# Nanobody substitutions against a Cytophagales HPt domain

The target was an HPt domain-containing protein from Cytophagales.

Target sequence: MYQLISPQTIIQYFGDDDEEMLREMIQIIIDTNLHDLKQLKQYYDNEEYAVIKKKCHKAKPSMSYVGAMKTRKLLEEIEGNLENSFDTYQELLRQIDIIEQELKNFLKSI

Starting nanobody, numbered sequentially rather than by an antibody scheme: QVQLQESGGGLVQAGGSLRLSCAASGRTFSLLSMGWFRQAPGKEREFVAAISALGGSTYDADSVKGRFAISRDNAKNTVYLQMNSLKPEDTAVYYCAADYLLDPETRAEYYDYWGQGTQVTVSS

Here is the predicted structure of the unmutated complex.
């Protein structure tokens, strides 16, 4: 059912007895980390690699807390070789689209 | 948008204590990681203490360890810096910083939200 996120991991970190807090946290991840990661092409085009590193770094804990460890690894790869990471970023975008949909499905299930 | 307001600074004699407060706006305060930074004249801004979101793990810079304590009150949307055994070298403008960083962060460039600072002056 879930390819990239882990509902078990989410519940393990945040519990299942405060549904409103869990919804708020997931919504923040979507609105900040995922939104920002979708917007990085302009920084590649302008060679603003420090911005790319910052956004990837900030997203890594969120990926761990939702169990998206494959996606966290892509973030680490981008940070480790910023100037040659555009192909990796294209795969990150594909995974981010999946993660966002999976997080929305998880919110419906609770 | 997060807005931060520091208070509690002032003049204190060496060996004394102060408690700084940082009031934050926003409905998701408990999901903010918070930090205190300071900047003395002619020096670069330096990390003082941080407290994570969710459960509130804390870190202190070596220069203040054992003397300063960061804490938070989520009901009041406020983070505190208790400063004890103050030394003249603690004289600086102290800044509160915040971001939606689920892990603690000691590096200033990863915080997007900052207060305007409060002056702490420690006399000999």
């Amino acid at each position: 059912m879930y390819q990239l996120i882990s509902p078990q991991t989410i519940i393990q970190y945040f519990g299942d007895d405060d549904e409103e807090m869990l919804r708020e946290m997931i919504q923040i991840i979507i609105d900040t980390n995922l939104h920002d990661l979708k917007q990085l092409k302009q920084y590649y085009d302008n060679e603003e690699y420090a911005v790319i590193k910052k956004k990837c770094h900030k997203a890594k804990p969120s990926m761990s807390y939702v169990g998206a460890m494959k996606t966290r690894k892509l973030l680490e790869e981008i940070e480790g070789n910023l100037e040659n990471s555009f192909d990796t970023y294209q795969e990150l975008l594909r995974q981010i689209d999946i993660i966002e949909q999976e997080l929305k499905n998880f919110l419906k299930s609770i | 948008q997060v807005q931060l307001q520091e208070s509690g600074g002032g003049l204190v004699q060496a060996g004394g204590s102060l408690r700084l407060s940082c009031a934050a706006s926003g409905r998701t305060f408990s999901l903010l990681s918070m930090g205190w930074f300071r900047q003395a004249p002619g020096k670069e801004r330096e990390f003082v203490a941080a407290i994570s979101a969710l459960g509130g793990s804390t870190y202190d810079a070596d220069s203040v360890k054992g003397r300063f304590a960061i804490s938070r009150d989520n009901a009041k949307n406020t983070v505190y810096l208790q400063m004890n055994s103050l030394k003249p070298e603690d004289t600086a403008v102290y800044y509160c910083a915040a971001d939606y960083l689920l892990d603690p962060e000691t590096r200033a460039e990863y915080y997007d939200y900052w207060g305007q600072g409060t002056q702490v002056t420690v006399s000999s």

All structures and binding outcomes described here were predicted by computation, and none was measured in an experiment.

## CDR1 and central CDR3

Ser30→Gly in the binder's CDR1 left predicted affinity essentially unchanged. Serine had only grazed target Met21 and glycine made no lasting contact, so little seemed to depend on this side chain. The starting design remained the parent sequence.

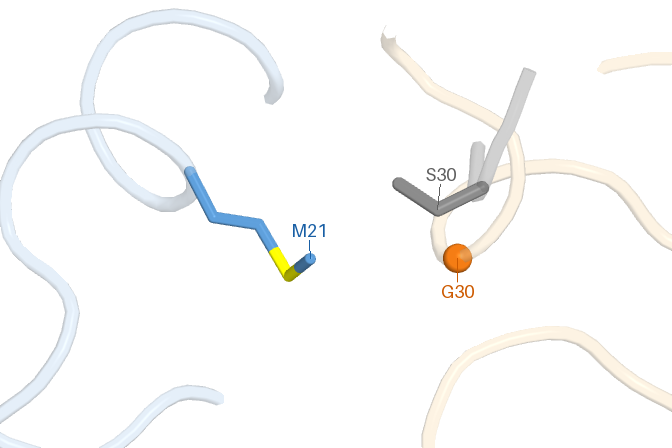
Ser30→Gly beside target Met21, with the old side chain in gray, the new in orange and the target in blue. Dashes in these pictures mark polar contacts in a single prediction; some don't hold up in repeat predictions, and the text doesn't count them.

Thr28→Ala/Tyr100→Asp was predicted to weaken binding and was dropped. Threonine had rested against target Glu24 and Ile28, whereas alanine only brushed Glu24. Asp100 still met target Ile28, but a small charged group is probably a poorer partner for that hydrocarbon than a ring.

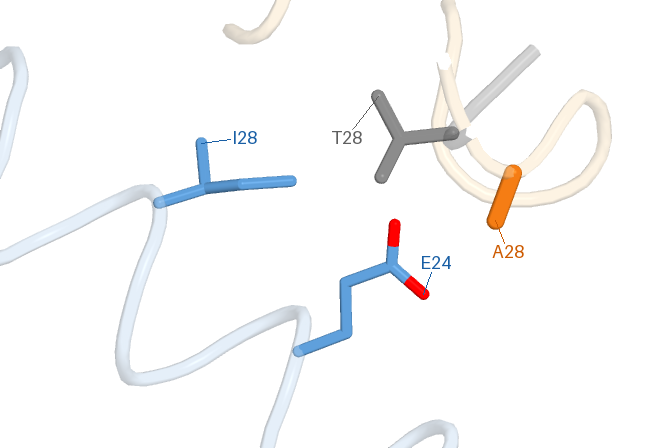
Thr28→Ala with target Glu24 and Ile28.

Predicted affinity fell sharply with Leu31→Val/Leu102→Arg. Valine kept target Met21, Met25 and Ile28 but lost Glu24. Leu102 had lain against target Tyr65; arginine also reached Tyr13 and Phe14, hydrogen-bonding to the Tyr13 backbone. The nanobody shifted, breaking the hydrogen bonds from Glu105 and Arg107 to target His57 and parting Asp103 from target Pro61. Those losses may have outweighed the gains.

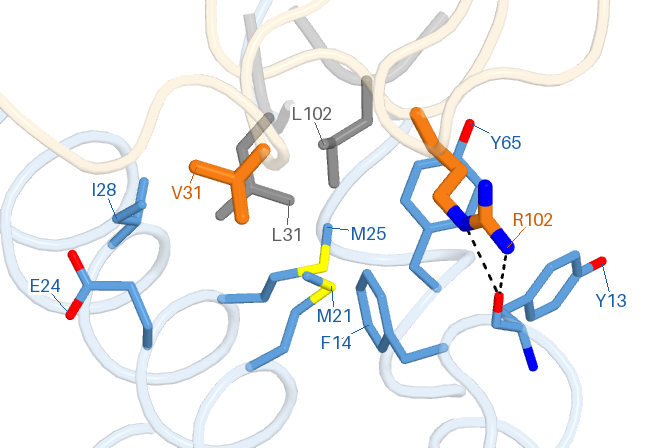
Leu31→Val/Leu102→Arg among target Tyr13, Phe14, Met21, Glu24, Met25, Ile28 and Tyr65.

## CDR3 at target Lys54, His57 and Lys58

Glu105→Ser/Asp112→Tyr came out level with the parent sequence in the prediction and was not kept. Glu105 had hydrogen-bonded to target His57, and Asp112 had formed salt bridges with Lys54 and Lys58; neither replacement found a steady partner. Hydrogen bonds from binder Asp103 to Tyr65 and binder Arg107 to His57 also disappeared. Such polar links may add little when water competes for them.

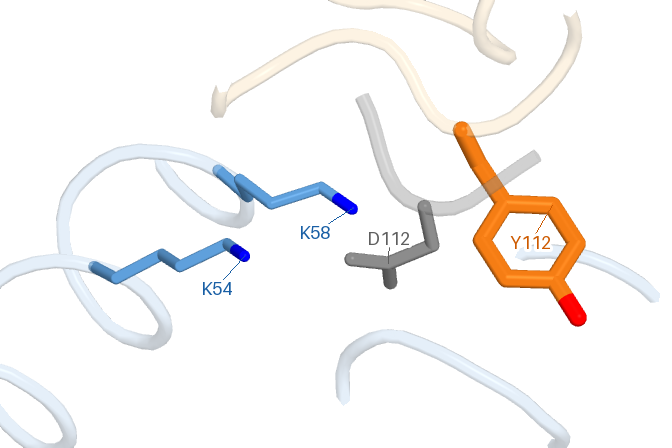
Asp112→Tyr with target Lys54 and Lys58.

With Tyr110→Trp/Asp112→Gly, predicted affinity fell. Tryptophan kept target Lys54 and His57 but exchanged Lys58 for Lys53, while glycine gave up the salt bridges. The same Asp103 and Arg107 hydrogen bonds were lost. Since the previous variant had tolerated those polar losses, the bulkier ring or glycine's flexibility was a likelier cause.

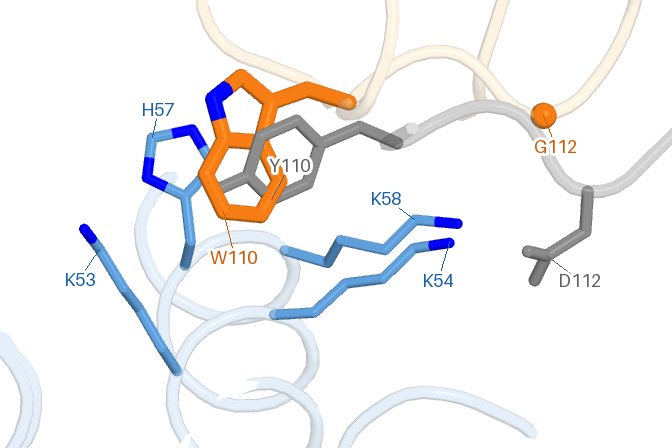
Tyr110→Trp/Asp112→Gly with target Lys53, Lys54, His57 and Lys58.

## Binder position 100 opposite target Ile28

Tyr100→Arg came out behind in the prediction. Arginine lay against target Thr32 instead of Ile28, which suggested that covering the nonpolar isoleucine was worth more than the new contact.

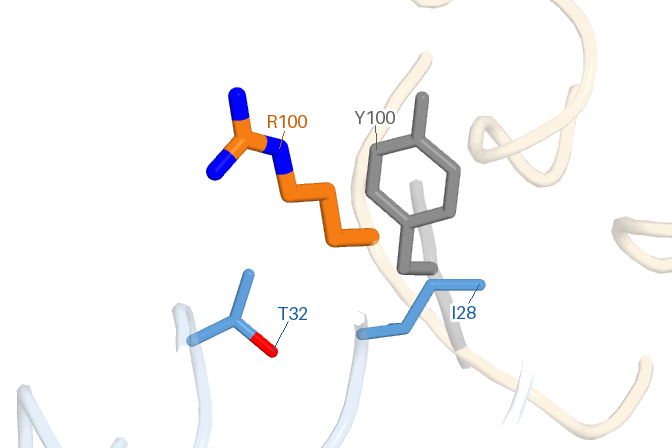
Tyr100→Arg with target Ile28 and Thr32.

Tyr100→Phe made no appreciable difference to predicted binding, and the parent sequence stood. The ring stayed on target Ile28, although binder Thr28 loosened from Glu24. Tyrosine's hydroxyl therefore appeared dispensable.

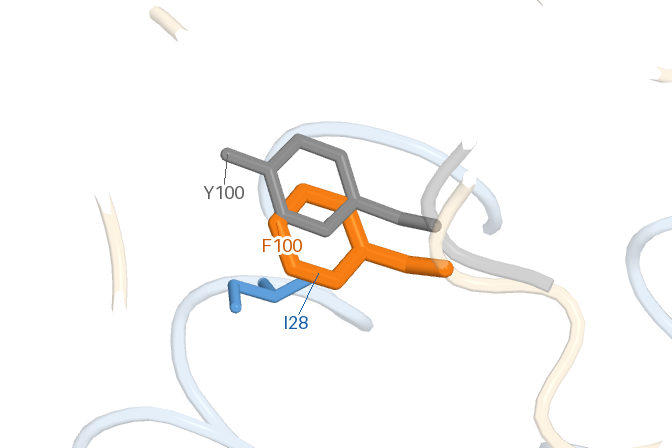
Tyr100→Phe with target Ile28.

## CDR2 and CDR3 around target Tyr65

Leu54→Ile was predicted to strengthen binding, and this variant became the parent sequence. Leucine had contacted target Phe14; isoleucine engaged Tyr65 as well. Branching closer to the backbone apparently suited this aromatic patch, even though binder Asp103 lost its hydrogen bond to Tyr65 and binder Thr28 eased away from Glu24.

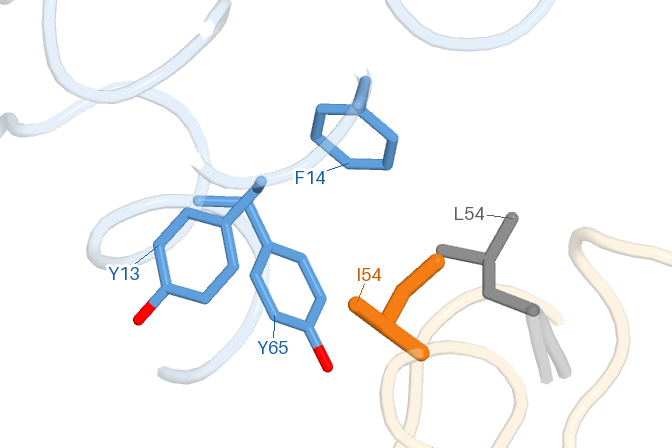
Leu54→Ile with target Tyr13, Phe14 and Tyr65.

On that background, Leu102→Phe lowered predicted affinity. In the new parent sequence Leu102 lay along target Lys58, but phenylalanine only skimmed Pro61. Binder Thr28 regained Glu24 without making up the difference. The rigid ring probably fitted the lysine's hydrocarbon stem less well than an aliphatic chain.

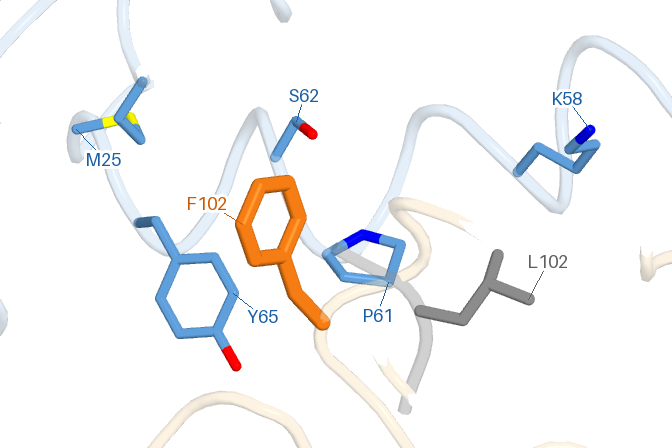
Leu102→Phe with target Met25, Lys58, Pro61, Ser62 and Tyr65.

Leu101→Asp came out far behind in the prediction. Leucine had nestled against target Met25, Ile29 and Tyr65, whereas aspartate sat by Pro61 and hydrogen-bonded to Tyr65. Binder Leu102 moved from Lys58 to Tyr65, binder Ile54 lost Tyr65, and binder Arg107 lost His57. Replacing hydrophobic packing with a charge probably cost much more than the new hydrogen bonding returned.

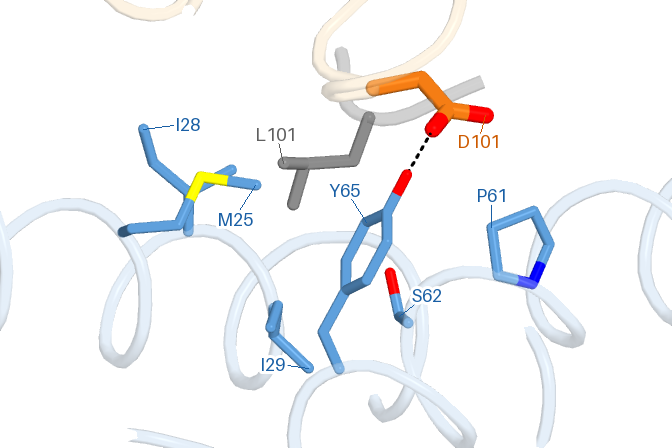
Leu101→Asp with target Met25, Ile28, Ile29, Pro61, Ser62 and Tyr65.

Leu101→Tyr/Tyr110→His was predicted to weaken binding greatly. Tyr101 left the leucine's hydrophobic site for target His57, Lys58 and Pro61, with a hydrogen bond to His57. His110 kept target Lys54 and His57 but lost Lys58. Neither substitution was tested alone, but vacating Met25 and Ile29 again accompanied a large predicted loss, despite added CDR1 contacts.

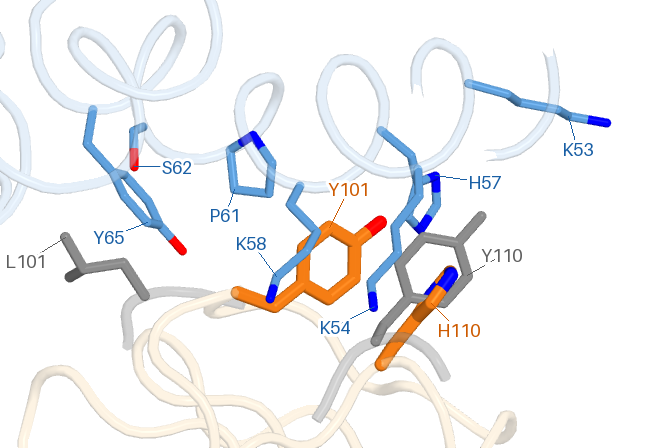
Leu101→Tyr/Tyr110→His with target residues including Lys54, His57, Lys58, Pro61 and Tyr65.

## CDR1 and the middle of the CDR3 loop

Predicted affinity rose with Thr28→Ala/Pro104→Ile, and both substitutions joined Ile54 in the parent sequence. Alanine settled against target Glu24, which threonine had only grazed, and binder Ile54 gained target Tyr13. Neither residue at position 104 contacted the target steadily, so any effect there was presumably indirect, perhaps through loop shape. Ala28 had also appeared in the unfavorable pairing with Asp100, and neither substitution could be credited alone.

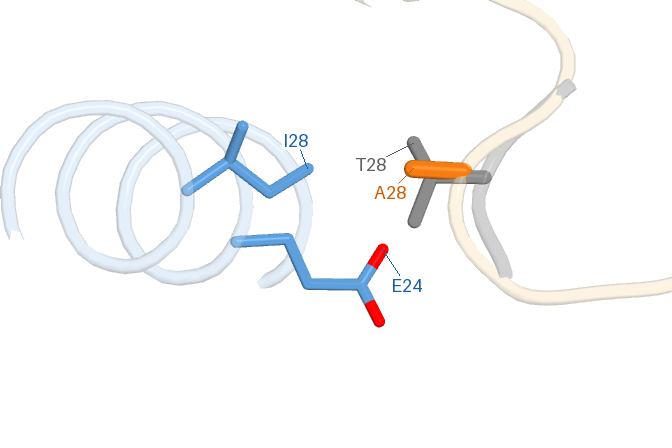
Thr28→Ala beside target Glu24 and Ile28.

Tyr100→Phe/Asp103→Gly left predicted binding about where it was and was not adopted. Phenylalanine again preserved the contact with target Ile28. Asp103 had been only lightly in touch with target Pro61, and glycine merely skirted Pro61 and Tyr65, consistent with a peripheral position.

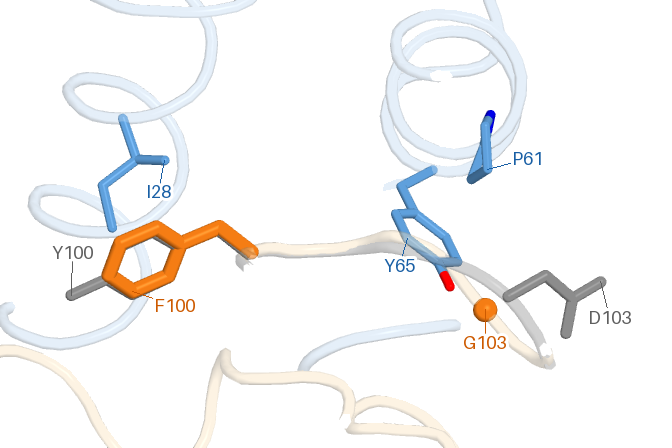
Tyr100→Phe/Asp103→Gly with target Ile28, Pro61 and Tyr65.

The prediction for Leu31→Phe/Leu102→Ile was a near tie, so the parent sequence stayed. Leu31 by then rested only on target Met25, while phenylalanine spread over Met21, Glu24 and Ile28 too. Ile102 kept target Lys58. However, binder Leu101 lost Met25 and binder Ile54 lost Tyr13, possibly cancelling the broader coverage.

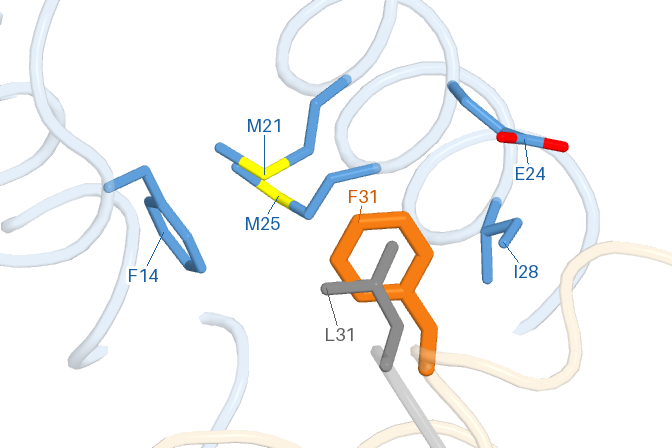
Leu31→Phe with target Phe14, Met21, Glu24, Met25 and Ile28.

## The target's lysine-rich helix and aromatic patch

Predicted affinity held steady with Tyr110→Leu, which was not carried forward. Tyrosine had leaned on target Lys54 and His57; leucine lay against His57 and Lys58 and made a backbone hydrogen bond to Lys58. Binder Ile54 lost Tyr13. An aromatic ring thus seemed unnecessary at position 110.

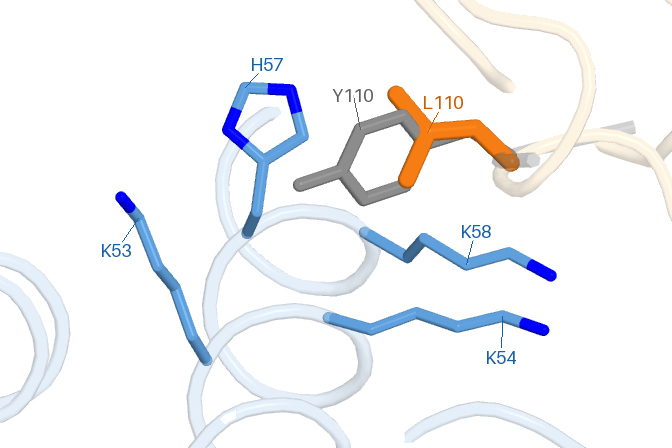
Tyr110→Leu with target Lys53, Lys54, His57 and Lys58.

Asp112→Glu was neutral in the prediction and was set aside. The longer acid kept the salt bridge to target Lys58 but not Lys54, and binder Ile54 again lost Tyr13. This matched the earlier sign that position 112 was tolerant.

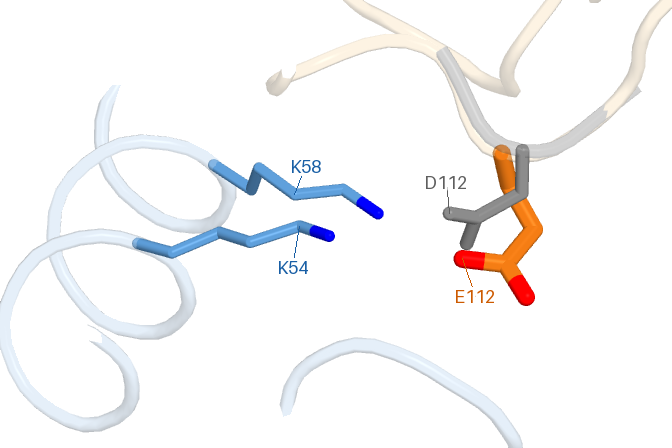
Asp112→Glu with target Lys54 and Lys58.

Ile54→Gln/Glu105→Gln came out behind the parent sequence in the prediction. Gln54 retained target Phe14 but lost Tyr13 and Tyr65, while Gln105 preserved the hydrogen bond to target His57. The contacts pointed to a polar amide fitting the aromatic patch poorly, although removing the charge at position 105 may have contributed.

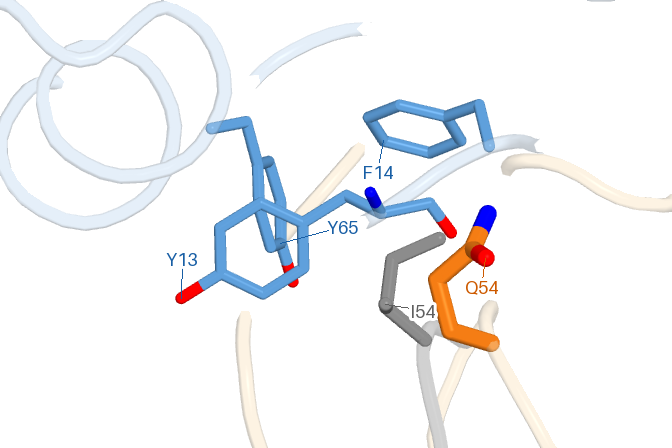
Ile54→Gln with target Tyr13, Phe14 and Tyr65.

## The whole interface

The best design carried Thr28→Ala/Leu54→Ile/Pro104→Ile. It came out far ahead of the starting nanobody in the prediction, with a confidently modelled interface.

Final sequence: QVQLQESGGGLVQAGGSLRLSCAASGRAFSLLSMGWFRQAPGKEREFVAAISAIGGSTYDADSVKGRFAISRDNAKNTVYLQMNSLKPEDTAVYYCAADYLLDIETRAEYYDYWGQGTQVTVSS

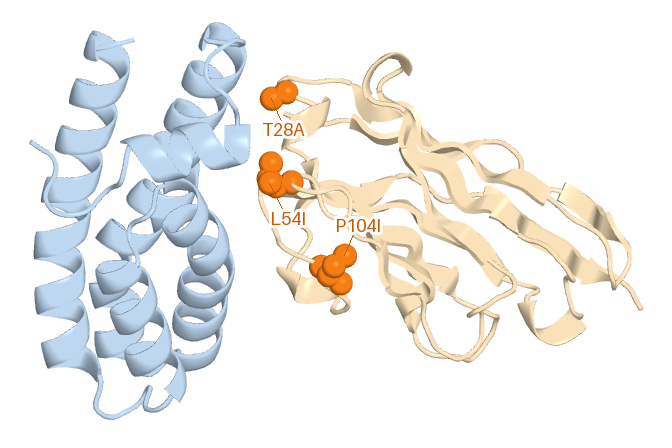
The final complex, with the target in pale blue, the binder in pale orange and side chains changed from the start as orange spheres.

The predictions favored well-fitted hydrophobic side chains at the heart of the interface: binder Leu101 against target Met25, Ile29 and Tyr65, and binder Ile54 against Tyr13, Phe14 and Tyr65. They also favored tyrosine or phenylalanine at position 100 over target Ile28, and an aliphatic residue at 102 along target Lys58. Binder Ala28 and Ile104 were favored as a pair.

Other positions appeared more forgiving. Position 110 accepted tyrosine or leucine, and 31 accepted phenylalanine alongside Ile102. Binder Glu105 and Asp112 made polar contacts with the lysine-rich helix but could be replaced together. Binder Asp99 and Arg107, which met target Lys58 and His57 respectively, were never varied.

The predictions argued against charged residues at 100 or 101 and phenylalanine at 102. On the less certain evidence of paired substitutions, they also disfavored tyrosine at 101, arginine at 102, glutamine at 54, and tryptophan at 110 with glycine at 112. New hydrogen bonds did not make up for leaving the target's hydrophobic site at Met25 and Ile29.